Biochemist: The target is a DUF302 domain-containing protein from Bacteroidota.

Target sequence: MKAKGVTIRKSKYAVKETIDRLQSFIEQHGATTYARINQQEEVNNTGGHLLPLEFILFGNPAAGGPIMKNNPLVALELPLKVIAWEDYNQKVWLAYNEGNYIEERYALPHQQGSPLYLDHVIDMILND

Starting minibinder: GKTKKEVLEEAIALLEQAAEEAESEEERKLVEEVIEKAKKKASRNPTREDLEEVRREIRKLVMNPKMSFIVAMFLASAAEAALKEWLESN

The predicted pose of the binder on its target:
Amino acid sequence: MKAKGVTIRKSKYAVKETIDRLQSFIEQHGATTYARINQQEEVNNTGGHLLPLEFILFGNPAAGGPIMKNNPLVALELPLKVIAWEDYNQKVWLAYNEGNYIEERYALPHQQGSPLYLDHVIDMILND
Amino acid sequence: GKTKKEVLEEAIALLEQAAEEAESEEERKLVEEVIEKAKKKASRNPTREDLEEVRREIRKLVMNPKMSFIVAMFLASAAEAALKEWLESN
């Protein structure tokens, strides 16, 4: 429902399409998708049950390298990651760690336009 | 608070910074086209609609596949954000 340092956004798209749109943006701009995990499928393969939930791990080393140079501990948060899921009311959500949370936790200087801040790109992807 | 001209000039400065970071000449030229449109509006006491139009042009740049990831993220989180935040608060 809520977690410190996490932004949650509503999506009008299904879980798969929500992550498809983000992945398309990432790859069209020359960044790398390192992993995409269908968590529903992974859980269902154990005999368990999960509503749709997907995870995507992505980044650009040219963007992330300078950040990690300041504090290697930030590599626990990089590459960036996003999840999307469907709740029991059939609403779809997307979540990611807040850029200011990462900056504060790892004592990074705040920089306007930092790639740690997903908010505005996510807004553009979810509002066609 | 900032005037329409002041926030537009801030956005122009951020667009100029993005153009300096461009990875290709094509990318740089696309950003420079938006800079020139914005400067023309800034020179003449810009209206709210002028700010909305420049914001729309920046959003088109962010979504343009010719933009590198670094420049697209910067445009979204800095240049577009500055206009969006001002327009929503005013």
């Amino acid at each position: 429902m809520k977690a410190k340092g996490v932004t949650i956004r509503k999506s009008k798209y299904a879980v798969k399409e929500t992550i498809d749109r983000l992945q398309s943006f990432i790859e069209q701009h020359g960044a790398t998708t390192y992993a995409r995990i269908n968590q529903q499928e992974e859980v269902n393969n154990t005999g368990g049950h999960l509503l749709p939930l997907e995870f995507i791990l992505f980044g650009n080393p040219a963007a992330g390298g300078p950040i990690m140079k300041n504090n290697p501990l930030v590599a626990l948060e990089l590459p960036l990651k996003v999840i999307a899921w469907e709740d029991y009311n059939q609403k779809v959500w997307l979540a990611y760690n807040e850029g200011n949370y990462i900056e504060e936790r790892y004592a990074l200087p705040h920089q306007q336009g930092s790639p740690l801040y997903l908010d505005h790109v996510i807004d553009m992807i979810l509002n066609d | 608070g900032k005037t329409k001209k002041e926030v537009l000039e801030e956005a122009i400065a951020l667009l100029e910074q993005a153009a300096e970071e461009a990875e290709s000449e094509e990318e740089r030229k696309l950003v420079e086209e938006v800079i020139e449109k914005a400067k023309k509006k800034a020179s003449r006491n810009p209206t709210r609609e002028d700010l909305e139009e420049v914001r729309r042009e920046i959003r088109k740049l962010v979504m343009n596949p010719k933009m590198s990831f670094i420049v697209a993220m910067f445009l979204a989180s800095a240049a577009e954000a500055a206009l969006k935040e001002w327009l929503e608060s005013n």

Structural biologist: Every structure and binding effect we discuss is a computed prediction, not a measurement.

Biochemist: The first variant changes binder leucine 14 to serine in helix 1, and serine 77 and glutamate 80 to valine in helix 4. The originals touch target Gln112, Gly113 and Met124, respectively. Would it bind better or worse than the start?

Structural biologist: Far worse, by prediction, with no reliable placement on the target. Ser77 also hydrogen-bonds to the target's Tyr117 backbone, so losing its hydroxyl may contribute. We keep the starting design.

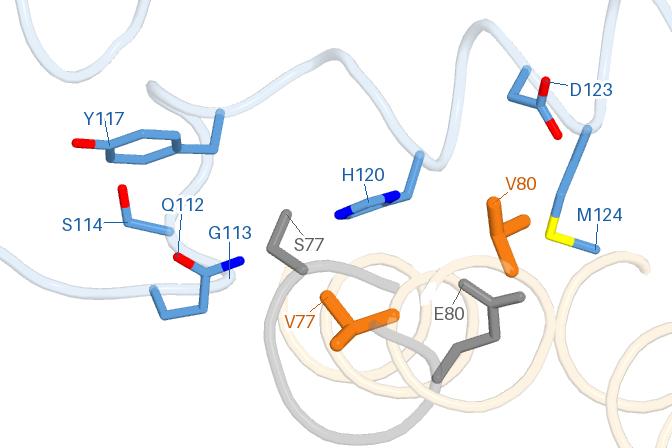
Serine 77 and glutamate 80 to valine near target Gly113, Tyr117 and Met124, with old side chains gray, new ones orange and target residues blue. In every panel, a dashed line is a polar contact in that particular model; the description keeps to bonds found in a majority of the models.

Biochemist: Next come valine 62 to alanine in helix 3 and phenylalanine 74 to aspartate in helix 4. Val62 rests against target Phe25 and Met124, Phe74 against target Gly113. I only want improvements. Does this qualify?

Structural biologist: It doesn't; predicted binding falls sharply. Ala62 keeps target Met124 but loses Phe25, and Asp74 only grazes the target. Despite new contacts elsewhere, binder Arg59 loses its salt bridge. Reduced hydrophobic packing probably hurts.

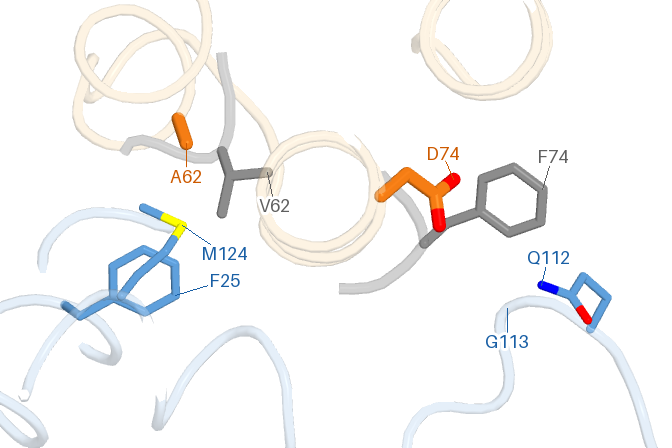
Valine 62 to alanine and phenylalanine 74 to aspartate, near target Phe25, Gly113 and Met124.

Biochemist: In helix 4, take isoleucine 70 to valine, phenylalanine 74 to tyrosine and alanine 76 to leucine. Ile70 meets target Ala62 and Ala63, Phe74 meets target Gly113, and Ala76 skims target His120, Val121 and Met124. Is this a weaker binder?

Structural biologist: Yes, much weaker in the prediction, and its position is uncertain. Leucine may crowd the target helix, though its effect isn't isolated.

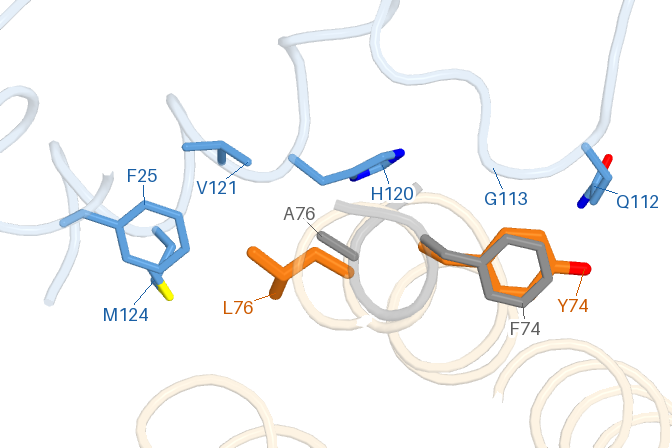
Alanine 76 to leucine and phenylalanine 74 to tyrosine, near target Gly113, His120 and Val121.

Biochemist: Also in helix 4: phenylalanine 69 to tyrosine, alanine 82 to valine and lysine 84 to serine. Phe69 lies against target His29, Ala31 and Asn60, Ala82 has no steady partner, and Lys84 brushes target His120 and Asp123. Do these loosen the hold?

Structural biologist: No, the predicted hold becomes firmer, and all three carry forward. Tyr69 keeps the old contacts, Val82 grazes target Gln112, and Ser84 grazes target His120. Binder Met73 and Ala76 gain packing against target Phe25 and Val121, and binder Ser77 bonds to the target's Ser114 backbone. The helix may sit more snugly, but no single substitution can take credit.

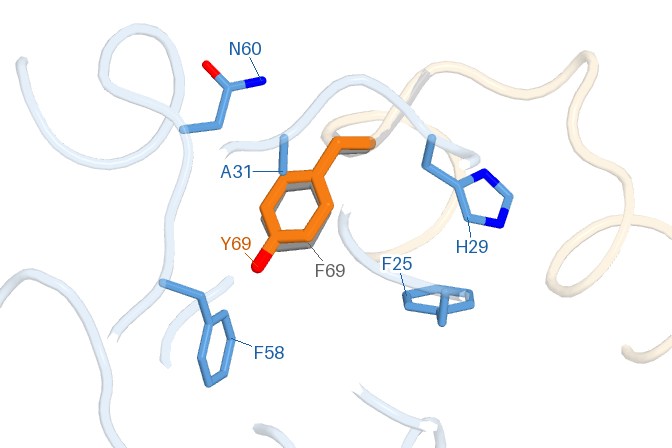
Phenylalanine 69 to tyrosine, near target His29, Ala31 and Asn60.

Biochemist: Consider arginine 59 to lysine in helix 3 and alanine 72 to leucine in helix 4. Arg59 forms a salt bridge with target Asp123 and leans on Met124; Ala72 touches target His29. Does this reduce binding against the best design so far?

Structural biologist: Yes, predicted binding drops greatly, with no dependable arrangement. Lysine keeps the charge but has less reach, and leucine may be too bulky beside target His29.

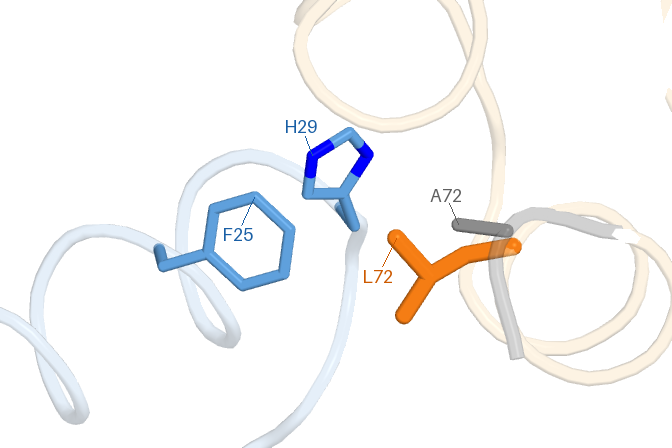
Alanine 72 to leucine, near target Phe25 and His29.

Biochemist: Now tyrosine 69 to threonine, alanine 76 to methionine and alanine 78 to phenylalanine, all in helix 4. The originals contact the target's His29 patch, Val121 and Gln112, respectively. Is binding worse or better?

Structural biologist: Far worse, as modelled, and the new contacts are unclear. Removing a broad ring while enlarging two close-fitting alanines could spoil the fit.

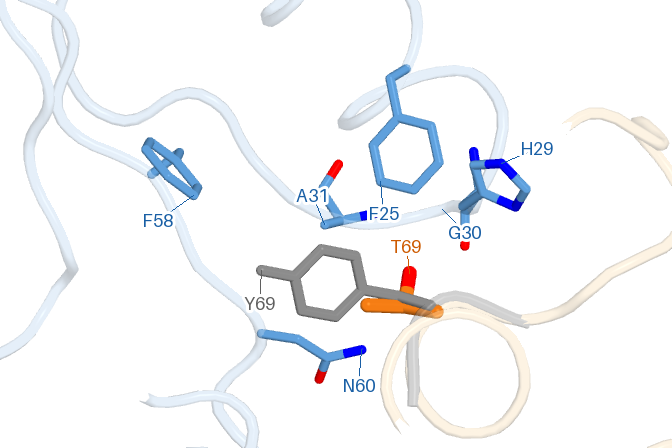
Tyrosine 69 to threonine, laid onto the earlier design's pose near target His29, Ala31 and Asn60.

Biochemist: What about leucine 14 to glutamate, valine 62 to leucine and tyrosine 69 to phenylalanine? Leu14 touches target Gln112, Val62 target Phe25 and Met124, and Tyr69 the target's His29 patch. Better or worse than the best design so far?

Structural biologist: Predicted to be much worse, without a trustworthy complex. Phe69 sits well enough in the starting design, so I suspect the new charge at 14 or the extra bulk at 62.

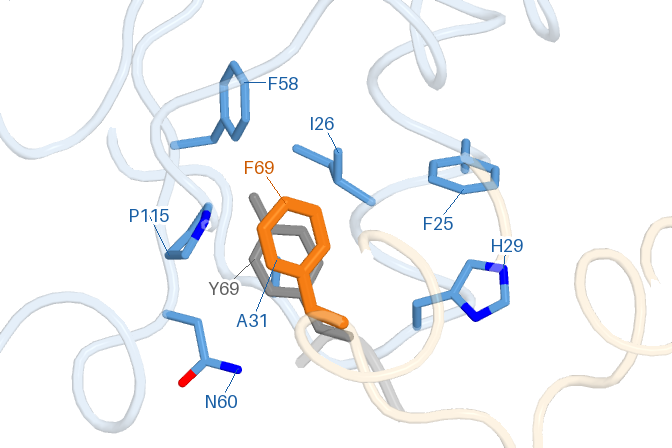
Tyrosine 69 to phenylalanine, near target Phe25, His29 and Asn60.

Biochemist: Arginine 59 to histidine and alanine 72 to valine replace the partners of target Asp123 and His29. Does that qualify as an improvement?

Structural biologist: It doesn't; computed binding goes far down, and the placement is unresolved. Histidine is short and mostly neutral, so probably a poor salt-bridge partner, while branched valine may crowd target His29.

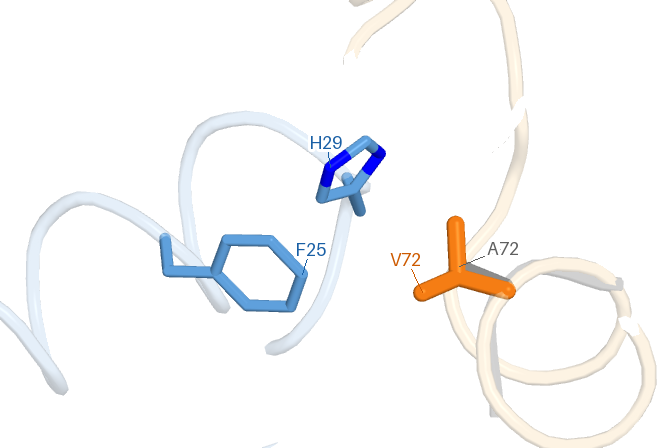
Alanine 72 to valine, near target Phe25 and His29.

Biochemist: Take glutamate 10 to asparagine in helix 1, with glutamate 80 to arginine. Glu10 skims target Gln112; Glu80 hydrogen-bonds to target His120 and rests on Met124. Is the binder weaker?

Structural biologist: Yes, it is predicted to be far weaker, with no clear binding geometry. Arginine reverses the charge and cannot accept a hydrogen bond as glutamate does, which may disrupt the pairing with target His120.

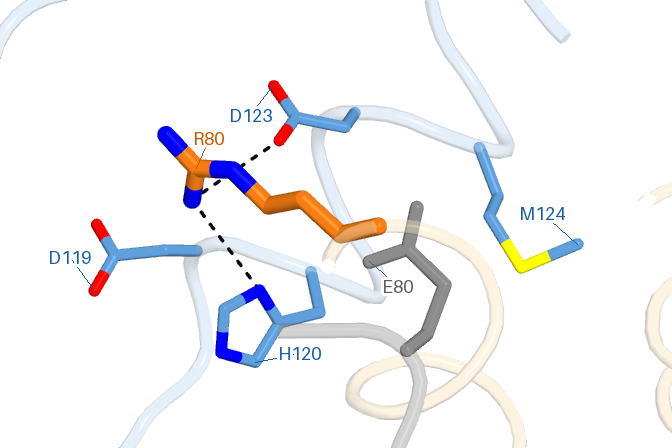
Glutamate 80 to arginine, near target His120, Asp123 and Met124.

Biochemist: Next, arginine 59 to tryptophan and methionine 67 to glutamine. Arg59 pairs with target Asp123, and Met67, in a loop, bonds through its backbone to target His29. Is the hold reduced?

Structural biologist: Yes, the modelled hold is greatly reduced, and no contacts can be trusted. Glutamine could still offer the backbone bond, so exchanging a positive charge for a bulky ring seems the likelier cause.

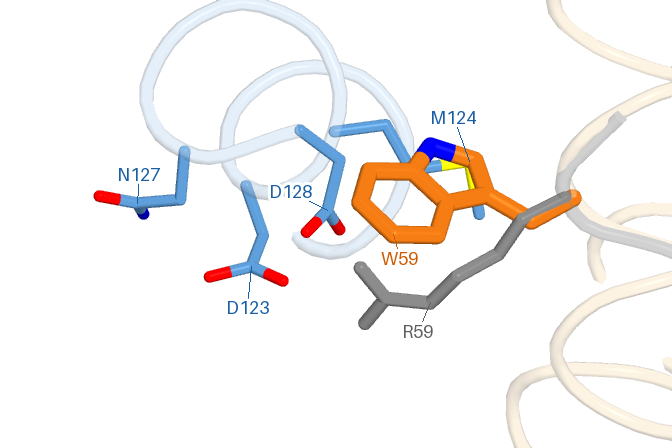
Arginine 59 to tryptophan, laid onto the earlier design's pose near target Asp123, Met124 and Asp128.

Biochemist: In helix 4, Phe74 covers target Gly113 and Glu85 hydrogen-bonds to target His120. Do phenylalanine 74 to isoleucine and glutamate 85 to phenylalanine reduce binding?

Structural biologist: Yes, severely in the prediction. Ile74 hardly reaches target Gly113, and Phe85 finds no steady partner. Some packing appears elsewhere, but binder Leu14 loses its contact and Arg59 its salt bridge. Losing the flat ring and the hydrogen bond may shift the binder.

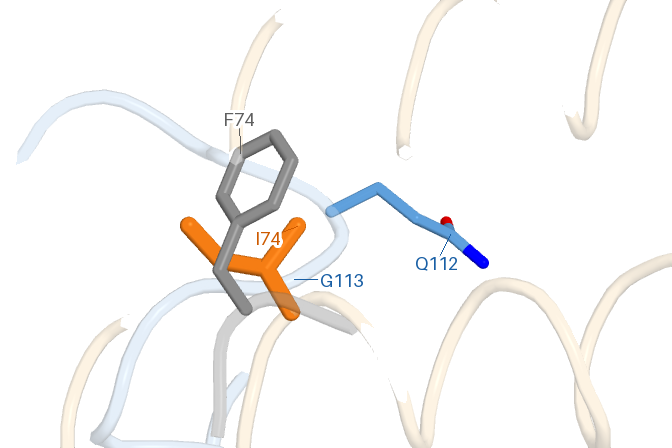
Phenylalanine 74 to isoleucine, near target Gln112 and Gly113.

Biochemist: Now glutamate 10 to glutamine, tyrosine 69 to phenylalanine and serine 77 to glycine. Glu10 brushes target Gln112, Tyr69 covers the target's His29 patch, and Ser77 bonds to the target backbone at Gly113 and Ser114. Worse or better?

Structural biologist: Worse, by prediction. Gln10 and Phe69 keep their predecessors' contacts, but Gly77 loses the hydrogen bonds. That loss, along with glycine's tendency to loosen helices, is a plausible explanation.

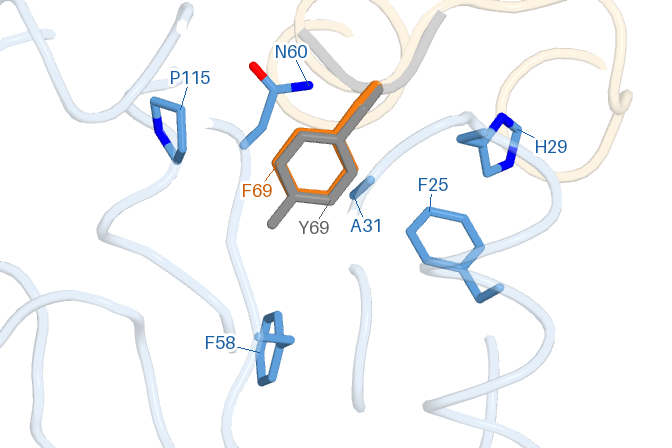
Tyrosine 69 to phenylalanine, near target His29, Ala31 and Asn60.

Biochemist: Consider glutamate 21 to lysine in helix 1 and isoleucine 70 to glycine. Glu21 has no steady target contact; Ile70 touches target Ala62 and Ala63. Would this bind better or worse than the best design so far?

Structural biologist: Better, as predicted, and both carry forward. Neither new residue makes a lasting target contact, so the contacts don't explain the gain. Ile70's packing appears dispensable here.

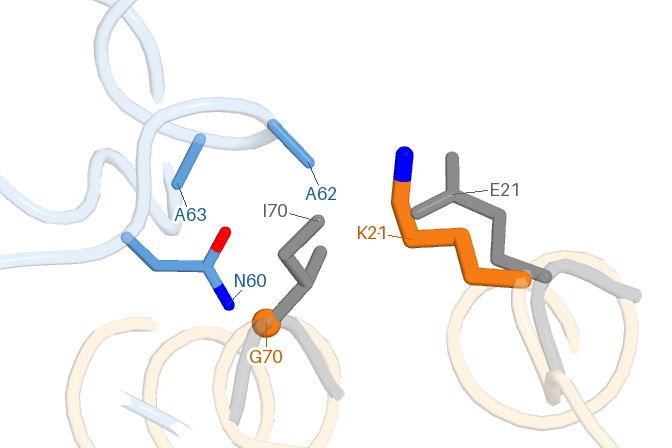
Isoleucine 70 to glycine and glutamate 21 to lysine, with target Asn60, Ala62 and Ala63.

Biochemist: From there, take tyrosine 69 to serine, alanine 76 to glutamine and glutamate 85 to glutamine. Tyr69 meets target Phe25 and the His29 patch, Ala76 target Val121, and Glu85 target His120. Does this count as an improvement?

Structural biologist: It doesn't; expected binding falls steeply, with no convincing placement. Serine cannot cover the ring's surface, and glutamine may not fit at 76.

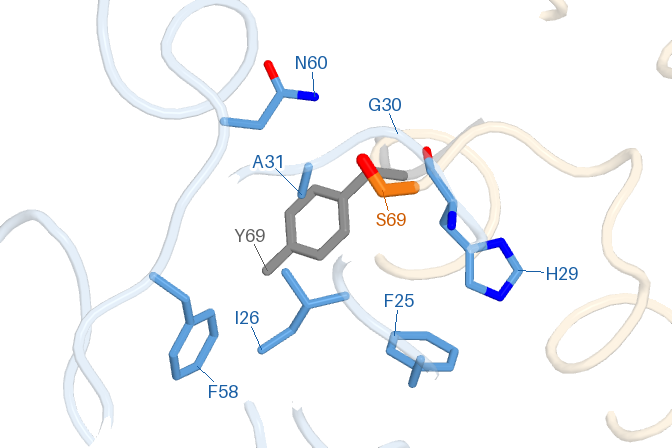
Tyrosine 69 to serine, laid onto the earlier design's pose near target Phe25, His29 and Asn60.

Biochemist: How about valine 62 to leucine, phenylalanine 74 to aspartate and glutamate 80 to aspartate? Val62 and Glu80 both touch target Met124, Glu80 also bonds to target His120, and Phe74 covers target Gly113. Is this weaker?

Structural biologist: Yes, far weaker as computed, and too uncertain to assign contacts. Leucine may fit poorly, Asp74 replaces a ring with a charge, and Asp80 may fall short of its partner.

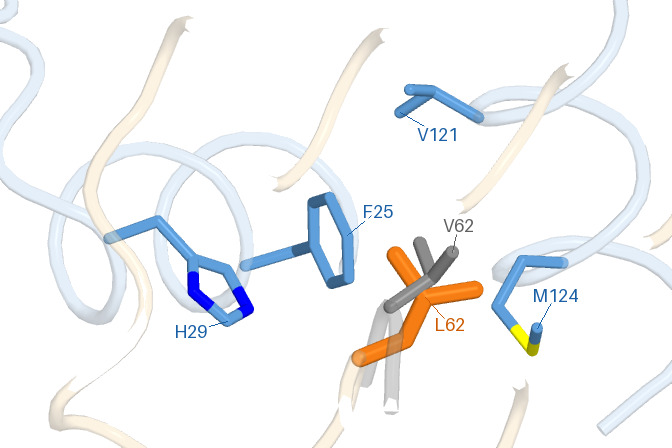
Valine 62 to leucine, near target Phe25, His29 and Met124.

Biochemist: Binder Ala76 and Ala78 sit against target Val121 and Gln112. Do alanine 76 to valine and alanine 78 to leucine loosen the hold?

Structural biologist: Yes, the predicted hold is much reduced. Val76 has no steady contact, and Leu78 only skims target Gln112 and His120. Binder Leu14, Arg59 and Met73 also lose contacts, suggesting that added bulk pushes the surfaces apart.

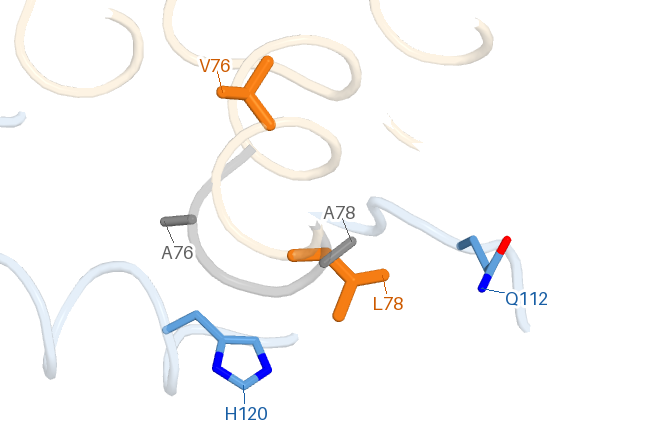
Alanine 76 to valine and alanine 78 to leucine near target Gln112 and His120, with the old binder laid onto the new pose.

Biochemist: Binder Lys29, in helix 2, has no steady target contact, and its loop residue Ser68 brushes target His29. Do lysine 29 to arginine and serine 68 to threonine reduce binding?

Structural biologist: No, predicted binding stays about the same. Arg29 finds no partner, and Thr68 makes the same light contact. These conservative, peripheral changes probably alter little, and neither is kept.

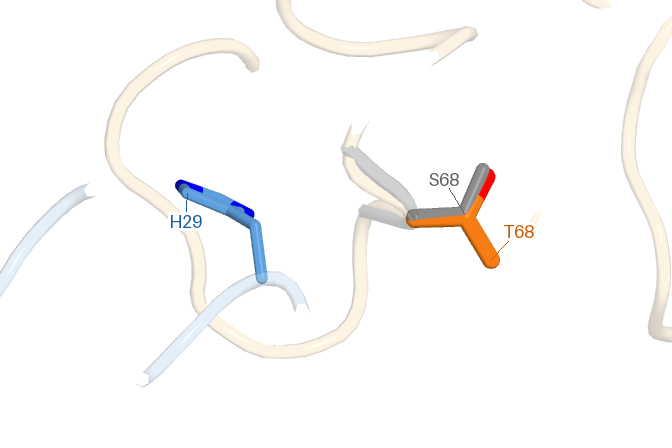
Serine 68 to threonine, beside target His29.

Biochemist: Which design is best overall?

Structural biologist: The one combining glutamate 21 to lysine, phenylalanine 69 to tyrosine, isoleucine 70 to glycine, alanine 82 to valine and lysine 84 to serine. It is predicted to bind far better than the start, with a confidently modelled interface.

Final sequence: GKTKKEVLEEAIALLEQAAEKAESEEERKLVEEVIEKAKKKASRNPTREDLEEVRREIRKLVMNPKMSYGVAMFLASAAEAVLSEWLESN

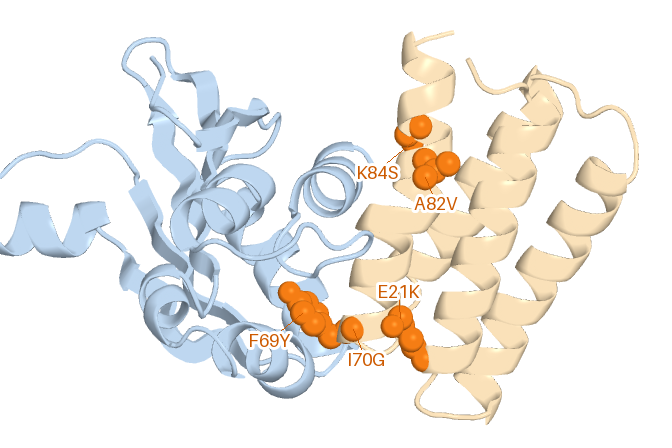
The final complex, with the target pale blue, the binder pale orange and side chains that differ from the start as orange spheres.

Biochemist: What does this target want from a binder?

Structural biologist: The predictions favor a close fit along binder helices 3 and 4. An aromatic ring at 69, tyrosine in the best design, covers target Phe25, His29, Ala31 and Asn60, while the binder backbone at 62, 67 and 69 bonds to target His29. Binder Val62, Met63 and Met73 supply hydrophobic packing around target Phe25, Pro115, Val121 and Met124. Binder Leu14 and Phe74 cover the target loop at Gln112 and Gly113.

The favored polar residues are Arg59 facing target Asp123 and Asp128, Ser77 for the target loop's backbone, and Glu80 and Glu85 for target His120. Alanine is favored at binder positions 72, 76 and 78, and position 70 can do without a side chain.

Because every variant combines substitutions, these preferences are inferences. On that basis, the predictions argue against enlarging those alanines, removing the rings at 69 and 74, resizing Val62 or replacing the polar partners.